The surface this binder covers, on a toxin from Coriobacteriia, is built around a helix near the start of the target chain. The helix presents a tryptophan, a lysine and several aliphatic side chains. Beside it lie strands bearing aromatic residues, with charged loop residues at the margin. The binder is a nanobody (VHH) of 122 residues. All structures and binding outcomes here are computational predictions, not measured in any experiment.

Target sequence: MPDKVAERWKIEAVLALVRAVPYERFVIAGLGNPQGKTRRFMQLVGFGGRQVHETVCGLRVSDYSAGPLPDDKGRPHDVWVFGTYVPAFEVYVKLAVFFSSGSAQAVCVSFHEAEYRLSYPYRREVPKLV

Starting nanobody: EVQLVESGGGLVQPGRSLTLSCAASGFTFSNNIMGWYRQAPGKQRELVAAILYGVANYADSVKGRFTISRDNAKNSIYLQMNSLRPEDTALYYCALQELGRDVSDLSGWPYWGQGTQVTVSS

Co-folded model of the target and the binder:
């Protein structure tokens, strides 16, 4: 029975690599499309590329939702789905992160309001008052 | 063709150290998991350590004693084994895994080396 929930240590590895990607190598897909969900959402919340990069670099294992998943266009780099919050919104974040030519590379494939509630496999504990 | 070549095994006394090496060729190393497994006589092959993007995962029995590391320029991984015990005696295999499989699922490791023997004995 296959289980698509990645092991915690692999998610930690992916996030460590993302944090090693400086802003100048951080690509946000779809910014050239005025009808794109990512572009429209960034405009709605007042985020530029640097704010998206900062948000992505702050992701934790507890923000993991799904992946690795195949790229929709069949490229060799798997994608990872995270959820986070900006004021008033649950944000769907889809990332491809990989080495190429000895350098860490990252593409933010999606950064927009989640259309459905995301699952968070590593957010199972509820704080207790006592 | 992908090849994995282990080296560095041998006979050592308990409490001593040994370093294993695994050189990979025939593919681009950077976006796959690599790891060390071991098999003692009469036992199933078990995970020792795995590494992805410089982050390591260890079997409980070796934590604090063994360290996996990676050199991307040489397409190689290493296993530094300290404070060796007789129960560490095994054939040690290097392996490469696809990201979408649990490291304990041996069917997800399409490439294995031939193994290098480590024997810890007085």
């Amino acid at each position: 029975m296959p289980d698509k929930v990645a092991e915690r240590w692999k998610i930690e590895a992916v996030l460590a690599l993302v944090r090693a990607v400086p802003y100048e190598r951080f690509v946000i897909a779809g910014l050239g499309n005025p009808q794109g969900k990512t572009r429209r959402f960034m405009q709605l919340v007042g985020f530029g590329g640097r704010q998206v990069h900062e948000t992505v670099c702050g992701l934790r294992v507890s923000d993991y939702s799904a992946g690795p998943l195949p790229d929709d266009k069949g490229r060799p780099h798997d994608v990872w789905v995270f959820g986070t919050y900006v004021p008033a919104f649950e944000v769907y974040v889809k990332l491809a992160v990989f080495f190429s030519s000895g350098s860490a590379q990252a593409v933010c494939v999606s950064f927009h309001e989640a259309e459905y509630r995301l699952s968070y496999p590593y957010r199972r504990e509820v704080p207790k008052l006592v | 063709e992908v090849q994995l070549v282990e080296s560095g095994g041998g006979l050592v006394q308990p409490g001593r150290s040994l370093t294993l090496s695994c050189a990979a060729s025939g593919f681009t190393f950077s976006n796959n998991i690599m790891g060390w497994y071991r098999q003692a006589p009469g036992k199933q092959r078990e995970l020792v350590a795995a590494i992805l993007y410089g982050v390591a995962n260890y079997a409980d029995s070796v934590k604090g004693r063994f360290t996996i590391s990676r050199d991307n320029a040489k397409n190689s991984i290493y296993l530094q084994m300290n404070s060796l015990r007789p129960e560490d005696t095994a054939l040690y295999y290097c392996a490469l895994q696809e990201l979408g499989r649990d490291v304990s699922d041996l069917s997800g490791w399409p490439y294995w080396g031939q193994g290098t023997q480590v024997t810890v004995s007085s």

Residues are numbered sequentially along each chain, without an antibody numbering scheme.

At the start, the nanobody's CDR2 lies against the helix. Its A50 and N57 touch target W9, L52 spans target W9, K10 and A13, V55 meets target A13, and Y53 reaches target A13, V14, L17 and F99. In CDR1, S30 and N31 meet the strand residues while I33 faces the helix. CDR3 makes backbone hydrogen bonds from R101 to target K10 and from V103 to target E7.

The variant N31->S/I33->A scores below the starting design. Binder N31 rests against target F98 and hydrogen-bonds to the backbone of F99, while binder I33 covers target W9 and K10. Both replacements are shorter and may leave these partners out of reach, but the model finds no reliable placement for the variant, and the effects of the two changes cannot be separated.

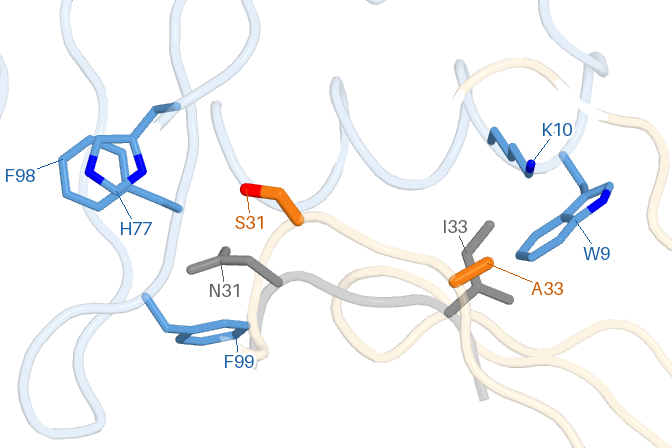
N31->S/I33->A, with old side chains in gray, new ones in orange, and target W9, K10, F98 and F99 in blue. Only one of the repeated predictions is pictured each time, with dashes for its possible hydrogen bonds; the text counts only contacts that most of the models share.

With L52->V/Y53->L, the nanobody is predicted to bind worse than the starting design. The original pair covers the target helix from W9 to L17, and the tyrosine ring also bridges to target F99. Valine and leucine are nonpolar but smaller than the residues they replace, so they probably fill this surface less well. Their own contacts are uncertain.

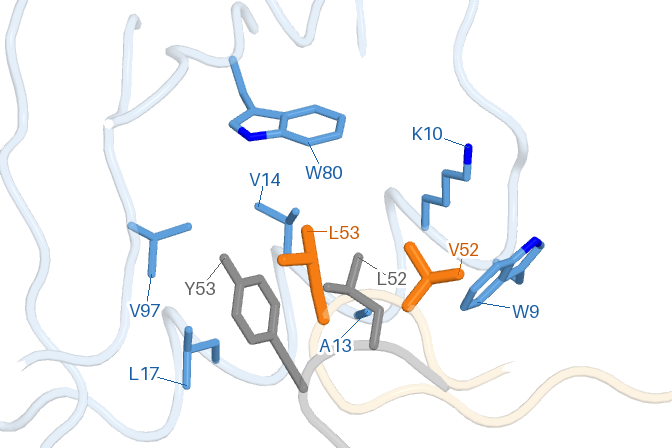
L52->V/Y53->L laid onto the earlier pose, beside target W9, K10, A13, V14 and L17.

The variant I33->V/L99->I scores above the starting design and becomes the best design so far. Binder V33 keeps its contact with target W9 and gives up K10. In CDR3, L99 only grazes target P68 and D78, whereas I99 sits against target W80 and makes a backbone hydrogen bond to K10. Binder Q97 also gains a hydrogen bond to that lysine, and binder D102 settles against target E7. Isoleucine, which branches nearer the backbone, may seat the loop better, though either change could be responsible. Both are carried forward.

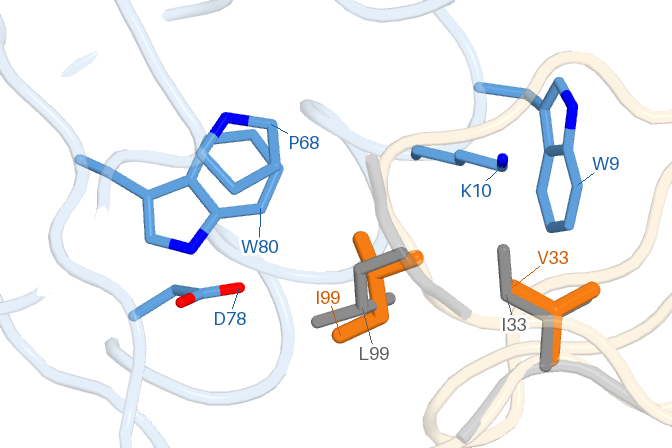
I33->V/L99->I with target W9, K10, P68, D78 and W80.

Adding G100->Y gives what is expected to be a stronger binder, and the change is kept. The contacts do not explain the gain: tyrosine, like glycine, only brushes target K4 and P68, and binder D102 loses its packing against target E7. Replacing a flexible glycine may restrict CDR3 to a more useful range of shapes.

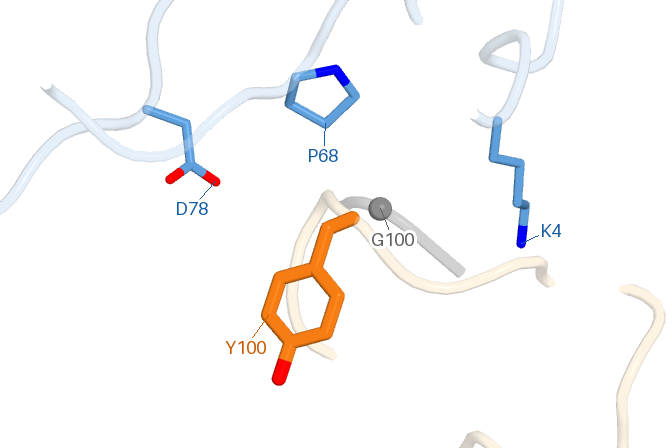
G100->Y with target K4, P68 and D78.

The pair L52->W/N57->D scores far below the best design so far. Both original residues lie against target W9, and the leucine also meets target K10 and A13. An indole may be too bulky for that space, and aspartate would put a negative charge beside a largely nonpolar ring. No dependable pose emerges to check either idea.

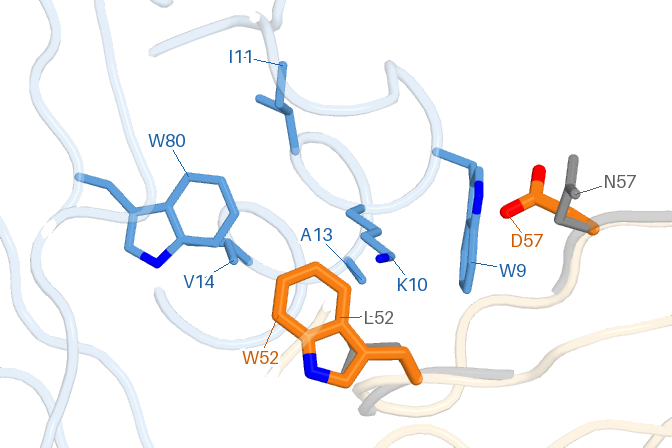
L52->W/N57->D superimposed on the earlier pose, with target W9, K10, A13 and W80.

For N31->S/L52->F, predicted binding is much worse. The changes disturb binder N31, which by now touches both target F98 and F99, and the binder leucine lying on the helix. Phenylalanine preserves hydrophobicity, but a flat, rigid ring may fit poorly where a branched chain sits. The model cannot place this variant with confidence.

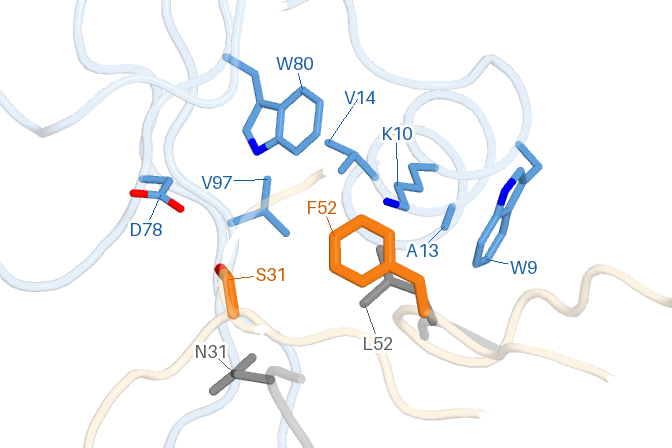
N31->S/L52->F with target W9, K10, A13, D78 and W80.

The single change G54->I is expected to give a much weaker binder. G54 has no steady contact with the target, and the variant has no settled pose, so the contacts offer no explanation. Glycine can adopt backbone angles that isoleucine disfavors, and in these surroundings the change may disturb the CDR2 turn that positions binder Y53 and V55.

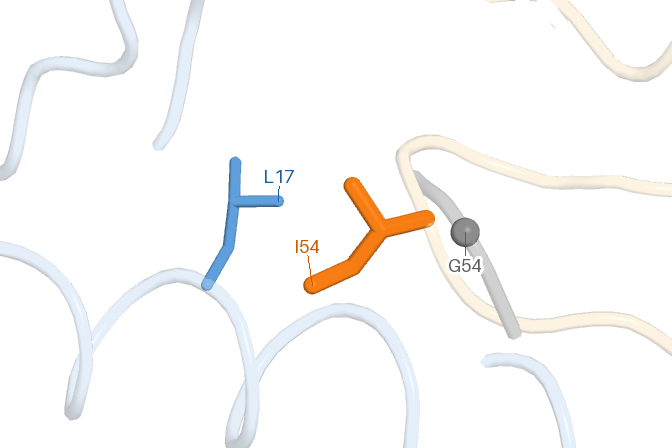
G54->I with target L17.

The variant L52->Y/V55->A also scores far below the best design so far. Binder L52 and V55 both contact target A13, whose small side chain allows a close approach to the helix. The new contacts cannot be assigned. Tyrosine fares like the other aromatic residues at position 52, which suggests a site shaped for leucine, although each replacement comes with a second change.

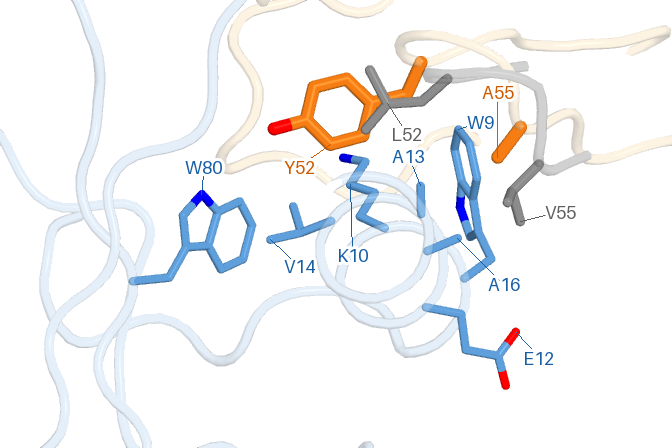
L52->Y/V55->A with target W9, K10, E12, A13 and A16.

Combining A50->V/D102->A is predicted to make binding much worse. Binder A50 touches target W9, and binder D102 lies near the like charge of target E7. Removing that repulsion might seem helpful, yet the modeled complex becomes uncertain. Valine may crowd the tryptophan, or the aspartate may be useful in a region that also holds target K4 and K10.

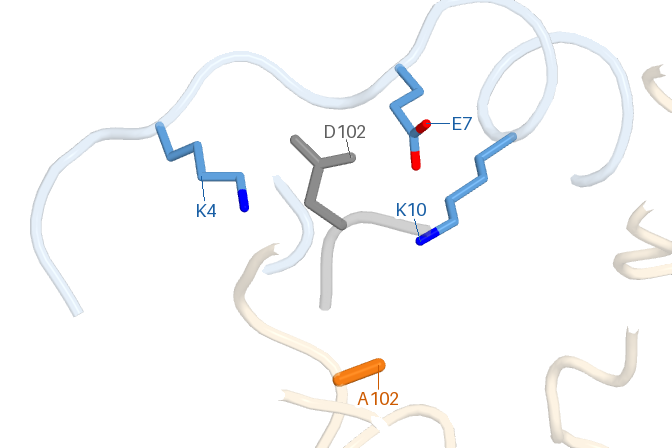
D102->A laid onto the earlier pose, with target K4, E7 and K10.

With V55->L, the design scores below the best design so far. The longer side chain keeps target A13 and reaches E12, while binder Y53 gains target V97 and binder D102 again lies against target E7. The added contacts do not account for the decline. One possible cost is that leucine partly shields the carboxylate of target E12 from water.

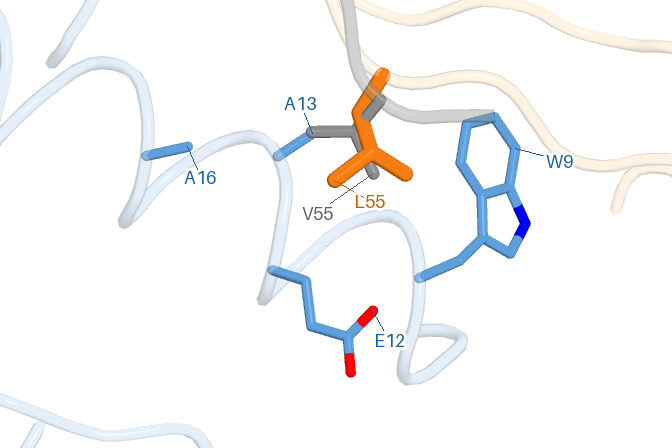
V55->L with target W9, E12, A13 and A16.

The variant S30->N/N31->W is expected to be a far weaker binder. Binder S30 lies against target F99, and binder N31 combines contact with both phenylalanines with a hydrogen bond to the target backbone. Aromatic neighbors might appear to suit tryptophan, but the larger pair probably obstructs this close approach to the strand. The model gives no trustworthy arrangement for it.

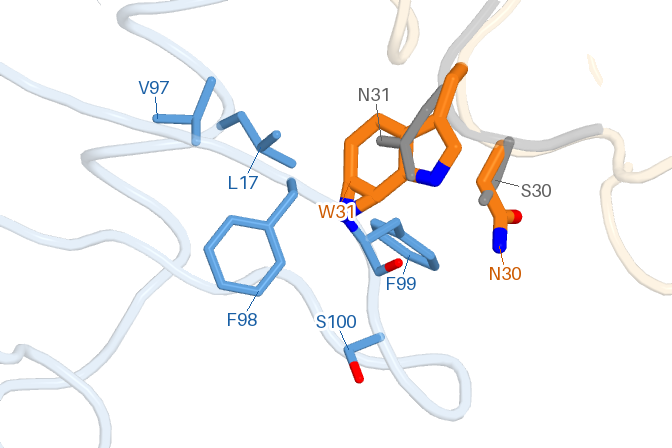
S30->N/N31->W with target L17, V97, F98 and F99.

The changes G54->D/S104->L score far below the best design so far. Neither original residue holds a steady target contact, and the variant's position is unresolved, so the cause is unclear. An effect on loop shape is plausible, as is a cost from bringing a charge near the nonpolar face of the helix.

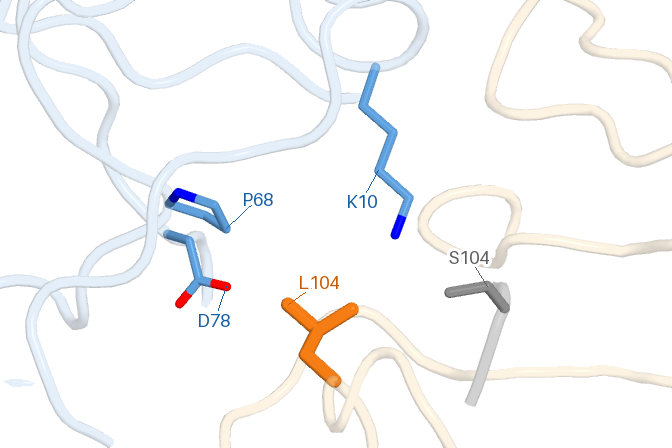
S104->L superimposed on the earlier pose, with target K10, P68 and D78.

A nanobody carrying N31->M/Y53->V is predicted to bind much worse. Methionine lacks the hydrogen-bonding amide of asparagine, and valine is probably too short to bridge from the target helix to F99 as tyrosine does. Both changes could therefore loosen the hold on the same strand, though no reliable pose shows this.

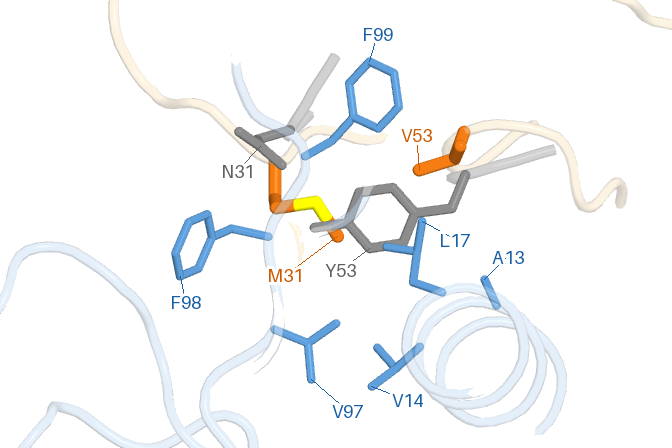
N31->M/Y53->V with target A13, V14, L17, F98 and F99.

The variant N31->S/N57->F scores below the best design so far. Binder F57 keeps the contact with target W9, but binder S31 loses target F98 and F99, including the backbone hydrogen bond, and only skims D78. Binder S30 also leaves F99 and hydrogen-bonds to the backbone of target P76. New contacts from binder Y53 to target V97 and from binder I99 to target P68 apparently do not make up for CDR1 slipping off the strand.

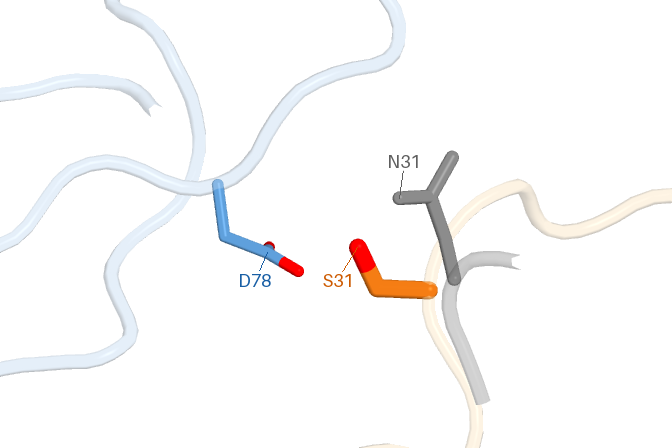
N31->S near target D78, with the old binder laid onto the new pose.

The change I99->R is expected to weaken binding greatly. Binder I99 supplies a nonpolar surface for target W80 and a backbone hydrogen bond to target K10. The variant cannot be placed reliably, but arginine would bring a long, positively charged chain near that lysine. Because the change is made alone, the loss can be assigned to this position.

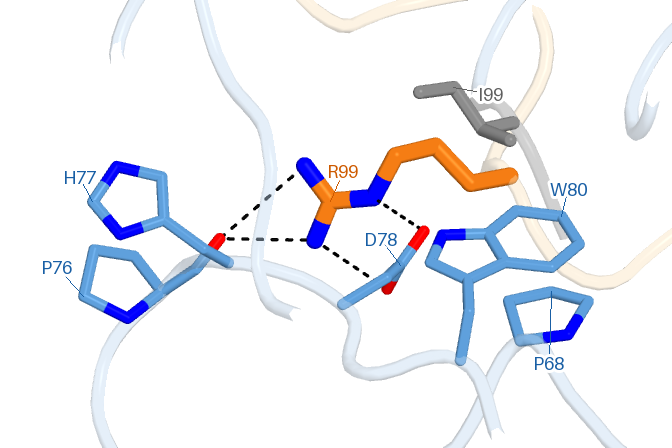
I99->R with target P68, P76, H77, D78 and W80.

The pair N32->Y/G54->I scores above the best design so far, and both changes are kept. Binder I54 now rests on target A16, extending the nonpolar coverage of the helix, while binder Y53 gains target V97 and binder D102 packs against target E7. Y32, like the asparagine it replaces, has no steady target contact. Yet G54->I alone scores far lower on the same background, so the tyrosine makes the difference, perhaps by supporting a loop arrangement that accommodates isoleucine. Whether it would help on its own is unknown.

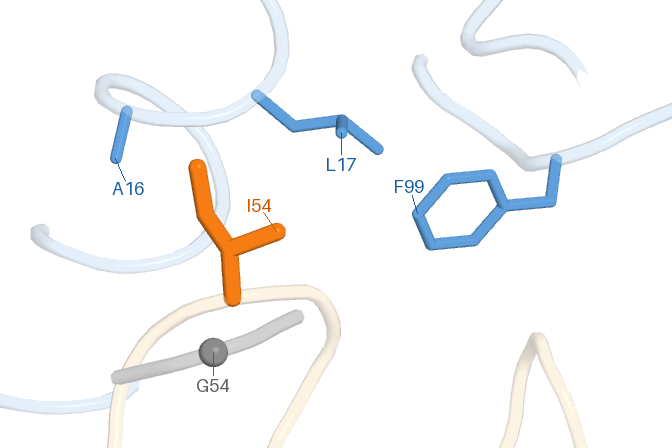
G54->I with target A16, L17 and F99.

This variant is the best overall. It carries N32->Y/I33->V/G54->I/L99->I/G100->Y and is predicted to bind far better than the starting nanobody, with a confidently modeled interface.

Final sequence: EVQLVESGGGLVQPGRSLTLSCAASGFTFSNYVMGWYRQAPGKQRELVAAILYIVANYADSVKGRFTISRDNAKNSIYLQMNSLRPEDTALYYCALQEIYRDVSDLSGWPYWGQGTQVTVSS

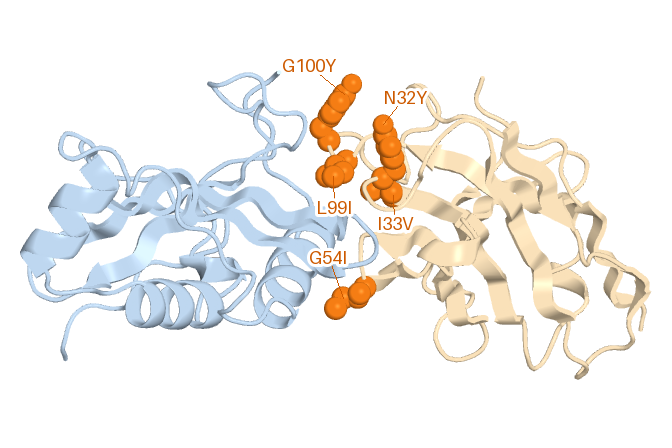
The whole final complex, with the target in pale blue, the binder in pale orange, and side chains that differ from the start as orange spheres.

The predictions favor a binder that covers the target helix with closely fitted, mostly nonpolar side chains. Binder V33, A50, L52 and N57 surround target W9, binder V55 meets target A13, and binder I54, when accompanied by Y32, reaches target A16. Position 53 suits a tyrosine, which joins the helix to the strand and, in the final model, hydrogen-bonds to the backbone of target V97. Small polar residues suit positions 30 and 31, with asparagine at 31 holding the backbone of target F99.

In CDR3, the favored arrangement has isoleucine at 99 against target W80 and backbone hydrogen bonds from positions 99 and 101 to target K10. In the final model, binder Y100 touches target M1, and binder D102 forms a salt bridge with target K4 despite lying close to E7.

The single changes argue against arginine at binder position 99, leucine at 55, and isoleucine at 54 without Y32. The paired changes argue, less directly, against replacing N31, shrinking Y53, or exchanging L52 for a smaller or an aromatic residue. Added contact alone does not ensure better predicted binding: the favored designs keep their hold on the helix and the neighboring strand together.